# Mutating a minibinder against a halobacterial output domain

The target was the Halobacterial output domain-containing protein, from Halobacteria.

Target sequence: MSELQVDLRAAFEDEGYDVDDVTVNRDQVRIVLLAEGESASDLEAVTYGVVDEDDVLTMNVTTESVDGQGLSTVVTFRHRG

Starting minibinder sequence: ELIVLYDKDTDTYYFIFRDEEGRLYIIIYRNDPKRRRIYITIIIIYRDKNGRLRIIRHRTMINLLQ

Here is the predicted structure of the unmutated complex.
């Protein structure tokens, strides 16, 4: 378990998110959050509290809702070192 | 029946259309030259086979400083 994985989970949980999974594989990170309608900019801000935003090469935030109820949010990003 | 809108204050393009299955797409393209980043948001709105309203939002940030 990497320190990055632990730090990301803690940061998202500290903001009140229900974290299902954090996976770190070299320069790629995946964070799965349960059951919230999430603002992508808020999720970016949480991530940038852990990783320098200039080191983030790409970031994707995907959310899905049904009848106005959020089901899941997946944050993925690629970073340099 | 593609609708294209541009907001010069935020340098943002909006593309609005329906696909062949009637799903509504809203694509939002924004260039942030100060940070050398591009943001692309794709919103897809449709009713699934059970009649429920589904909204999928994909937001991509691309850092151009690599």
């Amino acid at each position: 378990m990497s320190e990055l994985q632990v730090d990301l989970r803690a940061a998202f949980e500290d903001e009140g998110y229900d974290v299902d999974d954090v996976t770190v594989n070299r320069d790629q990170v995946r964070i799965v959050l349960l059951a919230e309608g999430e603002s992508a900019s808020d999720l970016e801000a949480v991530t940038y509290g852990v990783v320098d935003e200039d080191d983030v090469l790409t970031m994707n935030v995907t959310t899905e809702s049904v009848d106005g109820q959020g089901l899941s949010t997946v944050v993925t990003f690629r970073h340099r070192g | 029946e593609l609708i294209v809108l541009y907001d010069k204050d935020t340098d943002t393009y909006y593309f609005i259309f329906r696909d062949e299955e009637g799903r509504l797409y809203i694509i939002i393209y924004r260039n942030d030259p100060k940070r050398r980043r591009i943001y692309i948001t794709i919103i897809i709105i449709y009713r699934d086979k059970n009649g429920r309203l589904r909204i999928i939002r994909h937001r991509t940030m691309i850092n151009l400083l690599q």

All structures and binding effects described here were predicted by computation, and none was measured.

(1) The first round changed arginine 37 to tryptophan, in the binder's fourth strand. The arginine had rested against target Glu53 and hydrogen-bonded to its backbone. The mutation was predicted to impair binding severely, so the starting sequence remained the working design. Tryptophan made its own hydrogen bond to Glu53, and binder Gln66 reached target Arg80, but a bulky, uncharged ring probably suited this acidic patch less well than arginine.

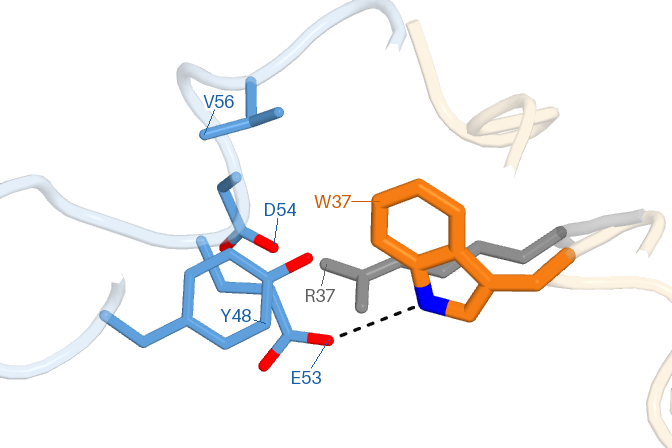
Arginine 37 to tryptophan near target Tyr48, Glu53, Asp54 and Val56, with the old side chain gray, the new one orange and target residues blue. These views use one predicted model apiece and draw its polar contacts as dashes; the text follows the consensus of the predictions, so the two can differ.

(2) In the binder's fifth strand, arginine 57 to glutamine altered a residue whose backbone paired with target Thr63. The change was predicted to be neutral and was not kept. The pairing survived, as might be expected of a contact that used no side chain.

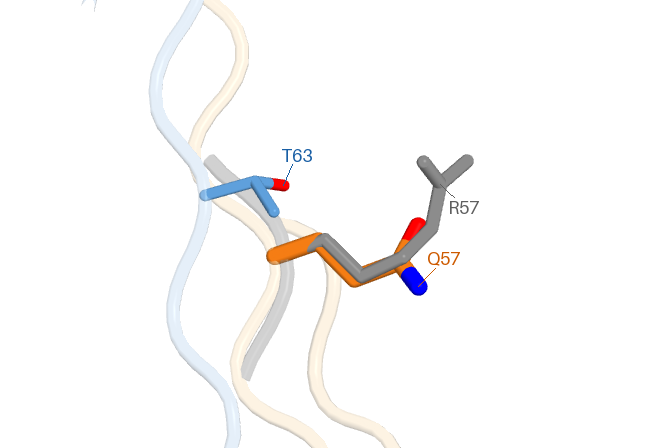
Arginine 57 to glutamine beside target Thr63.

(3) Threonine 60 to glutamine lengthened a binder side chain that hydrogen-bonded to target Asn60. Computed binding hardly moved, and threonine stayed. Glutamine preserved the bond and lay against Asn60, to which binder His58 now bonded too, but these additions apparently offered little.

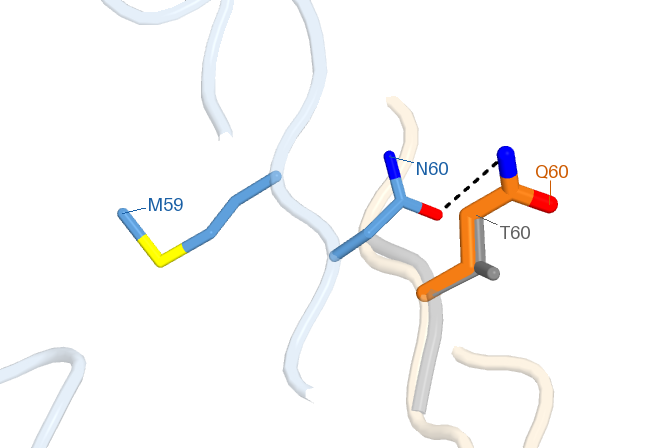
Threonine 60 to glutamine beside target Met59 and Asn60.

(4) This round combined arginine 57 to glutamine, threonine 60 to alanine and methionine 61 to tryptophan. The first two residues had bonded to target Thr63 and Asn60, while the methionine touched target Val56 and Met59. The variant underperformed badly in silico. Backbone pairing persisted, but alanine could not hydrogen-bond to Asn60, and binder Arg37, Arg59 and Asn63 lost interactions with target Glu53, Glu44 and Leu57, respectively. The large tryptophan may have displaced its neighbors, although its effect was not isolated.

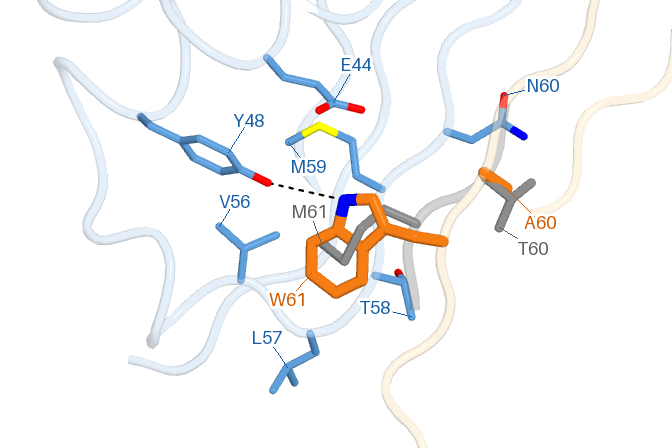
Methionine 61 to tryptophan and threonine 60 to alanine near target Val56, Met59 and Asn60.

(5) Arginine 37 to tyrosine, isoleucine 56 to asparagine and threonine 60 to leucine replaced binder residues touching target Glu53, Glu64 and Asn60, respectively. The set was computed to be highly unfavorable. No reliable bound arrangement emerged, so contacts could not explain the result, though round 1 made the loss of Arg37 a plausible contributor.

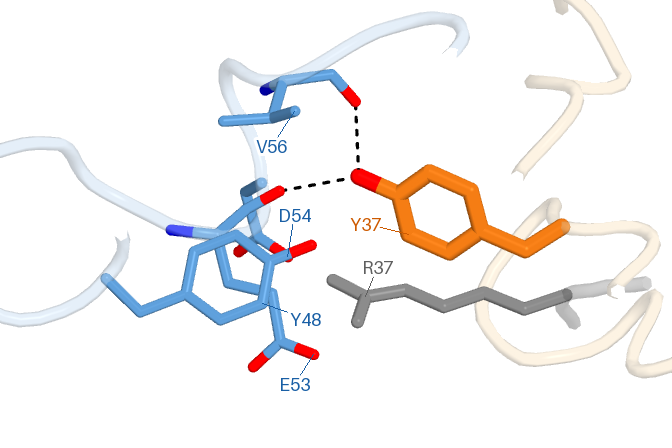
Arginine 37 to tyrosine near target Tyr48, Glu53, Asp54 and Val56.

(6) Arginine 59 to glutamine changed a binder residue that touched target Ala40, formed a salt bridge with Glu44 and paired with the Val61 backbone. It was predicted to be harmless but was not adopted. Of those contacts, only the salt bridge disappeared. Binder Arg37 gave up its bond to the Glu53 backbone and bridged to Glu44, which also gained a hydrogen bond from binder Tyr39, perhaps in compensation.

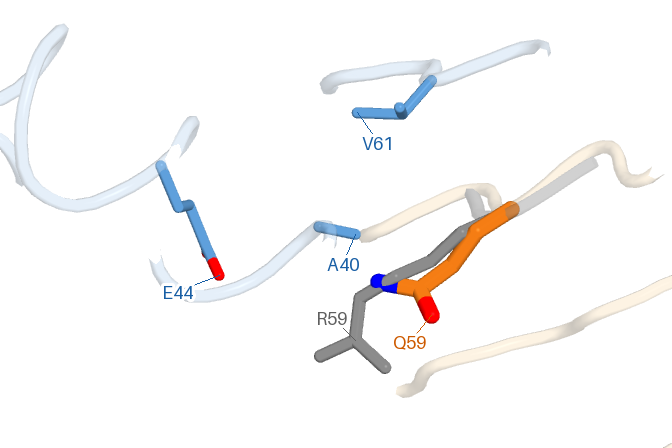
Arginine 59 to glutamine beside target Ala40, Glu44 and Val61.

(7) Leucine 53 to isoleucine came at a binder position whose backbone hydrogen-bonded to target Asp67. With a predicted neutral effect, it was set aside. The same bonds formed, suggesting that they were indifferent to this shift in side-chain branching.

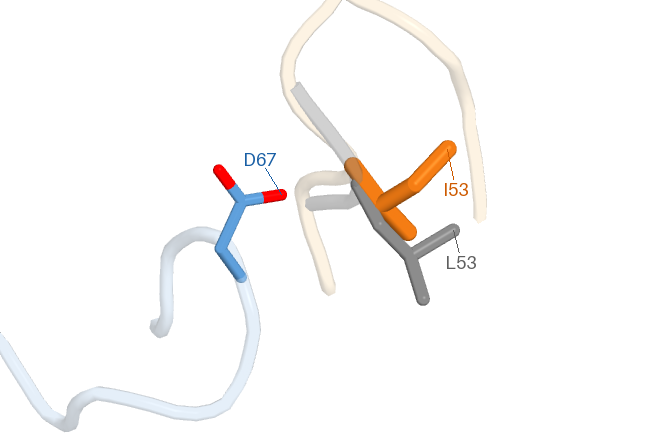
Leucine 53 to isoleucine beside target Asp67.

(8) Methionine 61 to isoleucine replaced the binder side chain lying against target Val56 and Met59. This single mutation was predicted to be strongly deleterious. Isoleucine kept the Met59 contacts but touched Glu44 in place of Val56. Binder Asn63 no longer rested on target Leu57, and Arg37 lost its bond to the target's Glu53 backbone. Hydrophobicity alone seemed insufficient here, and methionine's slender, flexible shape probably mattered.

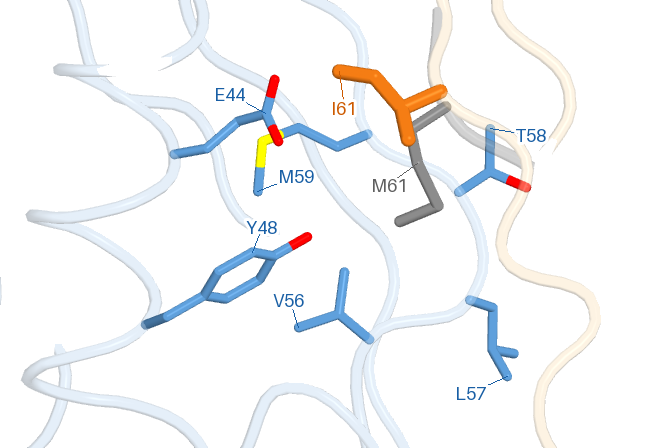
Methionine 61 to isoleucine near target Glu44, Tyr48, Val56 and Met59.

(9) Isoleucine 55 to phenylalanine enlarged a binder residue paired with the backbone of target Ser65. The mutation was predicted to impair binding. The pairing held, and the ring found no new partner. Binder Arg37 lost its bond to the target's Glu53 backbone, but that loss had been tolerated in round 6, leaving the cause unclear.

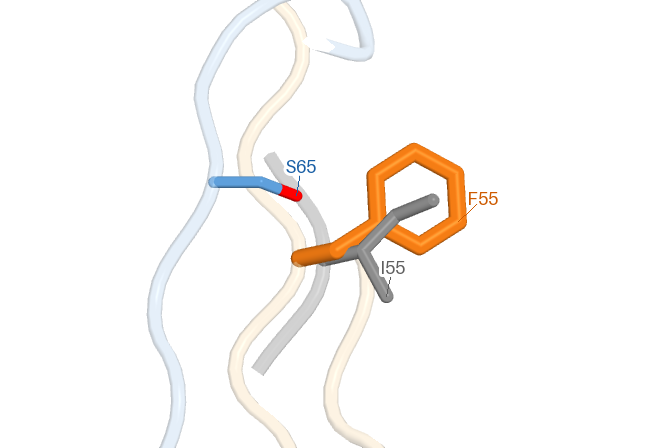
Isoleucine 55 to phenylalanine beside target Ser65.

(10) Arginine 59 to glutamate reversed the binder charge that had paired with target Glu44. Binding was computed to be about the same, and the working design was retained. Glutamate kept the contacts with target Ala40 and Val61, while binder Arg57 bonded to the backbone of target Glu38. As in round 6, the salt bridge from position 59 appeared dispensable.

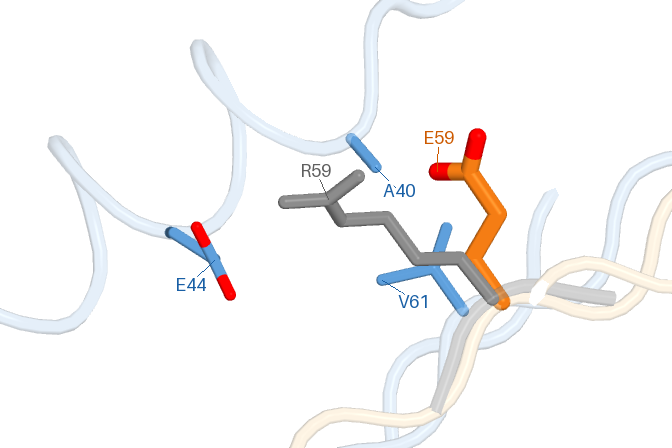
Arginine 59 to glutamate beside target Ala40, Glu44 and Val61.

(11) Arginine 52 to histidine and leucine 53 to histidine accompanied methionine 61 to tryptophan. On the target, the arginine had touched Val66 and Asp67, the leucine Asp67, and the methionine Val56 and Met59. Together the mutations were predicted to be very harmful. The binder could not be placed with confidence, so blame was uncertain, although every variant lacking its Met61 had fared poorly.

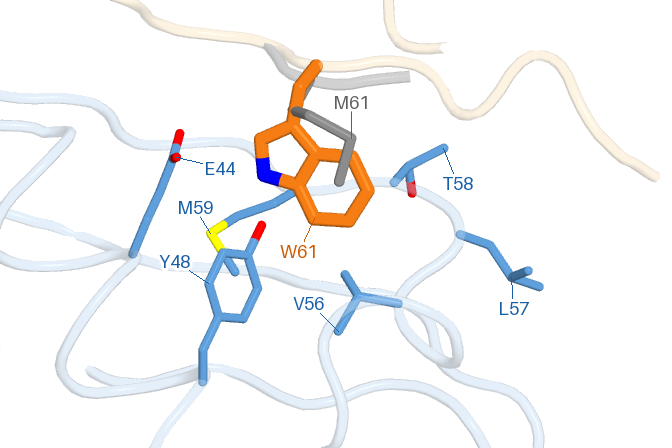
Methionine 61 to tryptophan, with the variant laid onto the earlier design's pose, near target Val56, Leu57 and Met59.

(12) Leucine 65 to phenylalanine modified the binder's terminal loop, where leucine only grazed target Arg80. The variant underperformed the working design in silico. The ring settled against target Leu57 and Arg80, so the contacts, which had grown, offered no explanation.

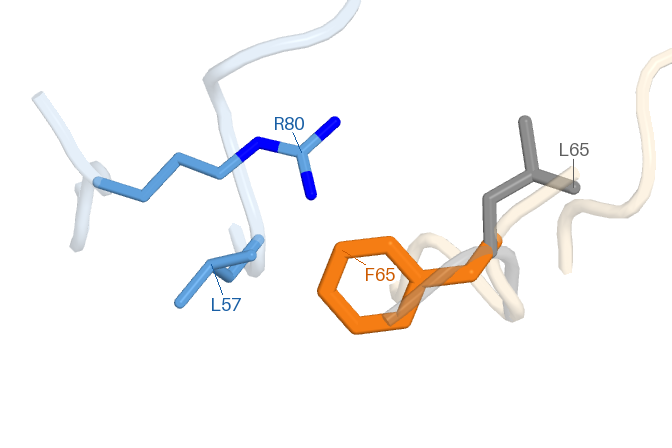
Leucine 65 to phenylalanine beside target Leu57 and Arg80.

(13) Arginine 59 to tryptophan revisited the binder residue contacting target Ala40, Glu44 and Val61. It was predicted to improve binding and entered the working design. Tryptophan preserved the backbone pairing and spread across target Ala40, Glu44, Met59 and Val61, while binder Arg37 took over the salt bridge to Glu44. The broad ring probably helped by covering a largely nonpolar patch between the target's helix and strand.

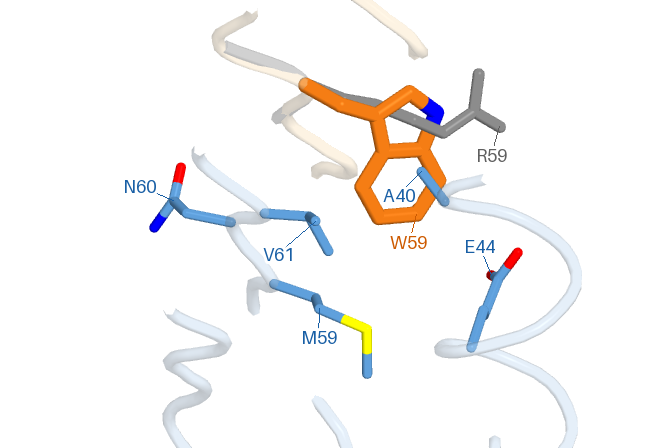
Arginine 59 to tryptophan among target Ala40, Glu44, Met59 and Val61.

(14) Tryptophan 59 to histidine put a smaller ring on the binder over that same patch. The exchange was computed to be unfavorable. Histidine retained the contact with target Ala40 and the Val61 backbone bond but no longer covered Glu44, Met59 or Val61, and binder Arg37 lost its bridge to Glu44. A new bond from the backbone of binder Leu65 to target Arg80 apparently could not compensate.

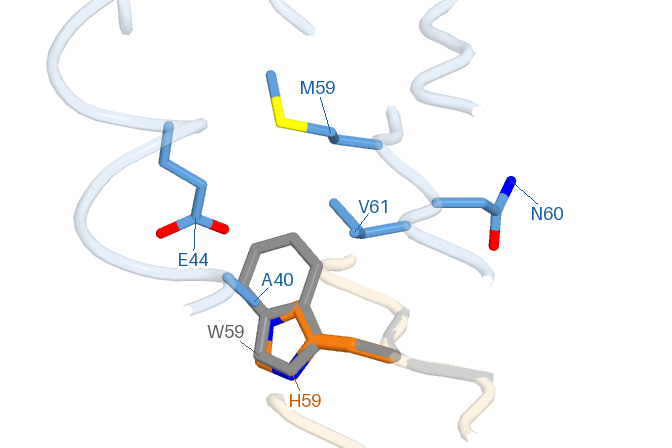
Tryptophan 59 to histidine among target Ala40, Glu44, Met59 and Val61.

(15) Tryptophan 59 to valine substituted a compact hydrophobic group for the ring spanning target Ala40, Glu44, Met59 and Val61. This was predicted to be deleterious, and tryptophan stayed. Valine's side chain reached only Ala40, while binder Arg35 and Arg37 lost bonds to target Glu53 and Tyr48, respectively. Tryptophan's advantage therefore seemed to depend on its size.

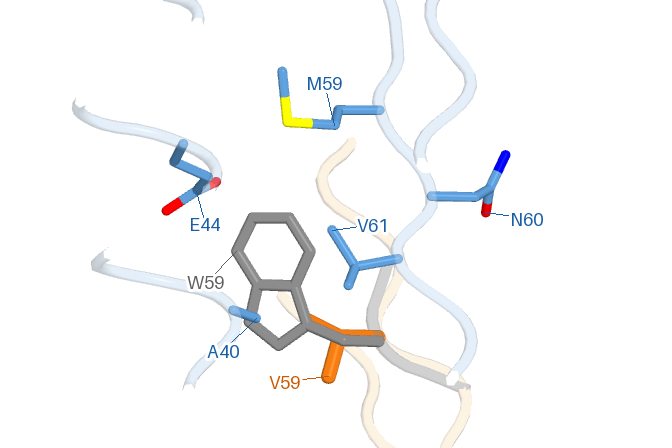
Tryptophan 59 to valine among target Ala40, Glu44, Met59 and Val61.

(16) Arginine 57 to threonine, histidine 58 to asparagine and leucine 65 to asparagine were made together. On the target, the arginine had paired with Thr63, the histidine had bonded to Thr62, and the leucine had brushed Asp54 and Arg80. The combination was predicted to be beneficial and became the working design. Thr57 kept the pairing, Asn58 hydrogen-bonded to target Asn60 and Thr62, and the backbones of binder Trp59 and Asn65 bonded to target Asn60 and Arg80, respectively. These bonds may have outweighed the loss of Arg37's salt bridges to target Glu44 and Glu53, but no single mutation could be credited.

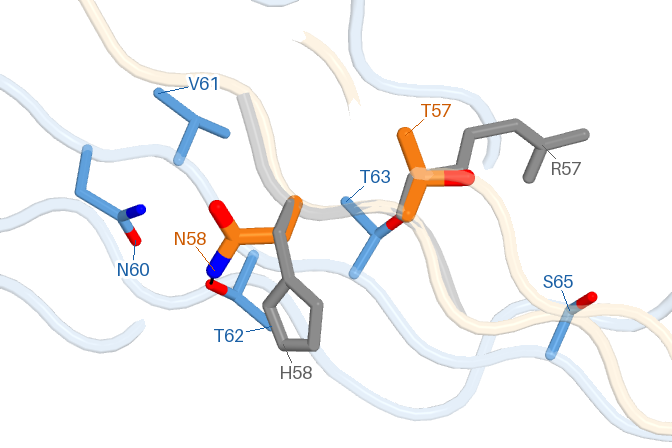
Histidine 58 to asparagine and arginine 57 to threonine near target Asn60, Thr62 and Thr63.

(17) Arginine 52 to glutamine was joined by threonine 60 to valine and asparagine 65 to phenylalanine. The arginine had touched target Val66 and Asp67, and the other two had bonded to target Asn60 and Arg80. The trio was predicted to be harmful. Gln52 gained a bond to Asp67, Phe65 met target Leu57, and binder Arg37 recovered its salt bridges. However, binder positions 58, 59 and 60 all stopped hydrogen-bonding to Asn60, and the Arg80 bond vanished, losses that plausibly dominated.

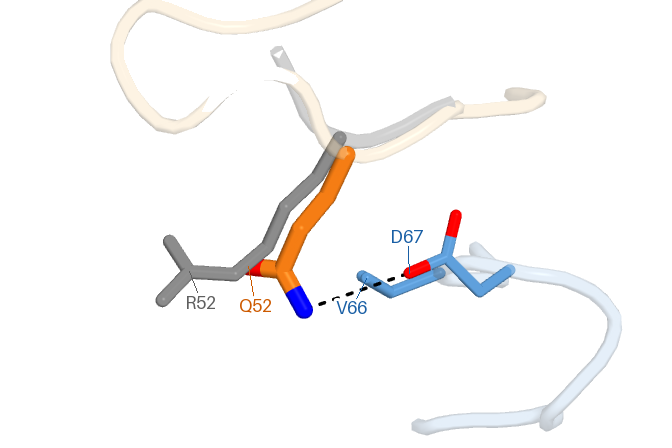
Arginine 52 to glutamine beside target Val66 and Asp67.

(18) Arginine 52 to lysine, arginine 54 to asparagine and isoleucine 55 to tyrosine altered the binder stretch facing target Glu64 through Asp67, where Arg54 formed a salt bridge with Glu64. The variant underperformed in silico and was dropped. Lys52 bridged to Asp67, Asn54 bonded to that residue's backbone, and Tyr55 leaned on target Ser65. Losing the Glu64 bridge and a bond from binder Leu53 to Asp67 may have cost more, and an aromatic residue at position 55 had already been disfavored in round 9.

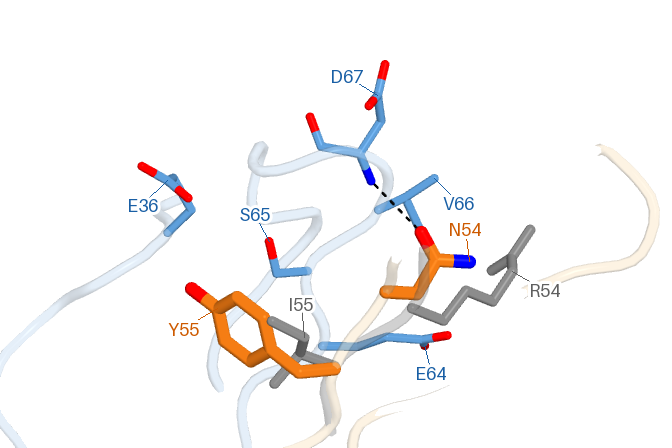
Arginine 54 to asparagine and isoleucine 55 to tyrosine near target Glu64, Ser65, Val66 and Asp67.

The best design came from round 16 and carried arginine 57 to threonine, histidine 58 to asparagine, arginine 59 to tryptophan and leucine 65 to asparagine. It far outperformed the starting design in silico, with a confidently modelled interface.

Final sequence: ELIVLYDKDTDTYYFIFRDEEGRLYIIIYRNDPKRRRIYITIIIIYRDKNGRLRIITNWTMINLNQ

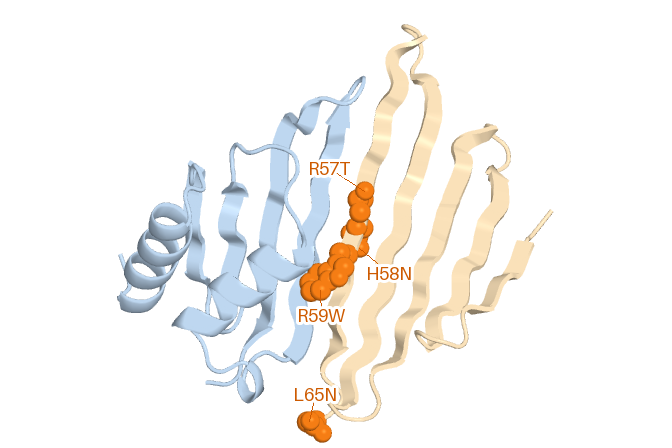
The final complex, with the target pale blue, the binder pale orange and side chains that differ from the start as orange spheres.

Overall, the predictions favored a binder strand running along the target's edge from Leu57 to Asp67, paired through the backbones of binder positions 53, 55, 57, 59, 61 and 63. On that strand they preferred a broad aromatic ring at 59 and a flexible methionine at 61. Small polar residues at 58 and 60 suited target Asn60 and Thr62, although that evidence came from combined mutations. Binder arginines at 35, 37 and 54 complemented target Glu53 and Glu64, while position 57 tolerated other polar side chains. The predictions argued against aromatic residues at binder positions 37, 55 and 65, against replacing Met61 or shrinking Trp59, and against giving up the hydrogen bonds around target Asn60.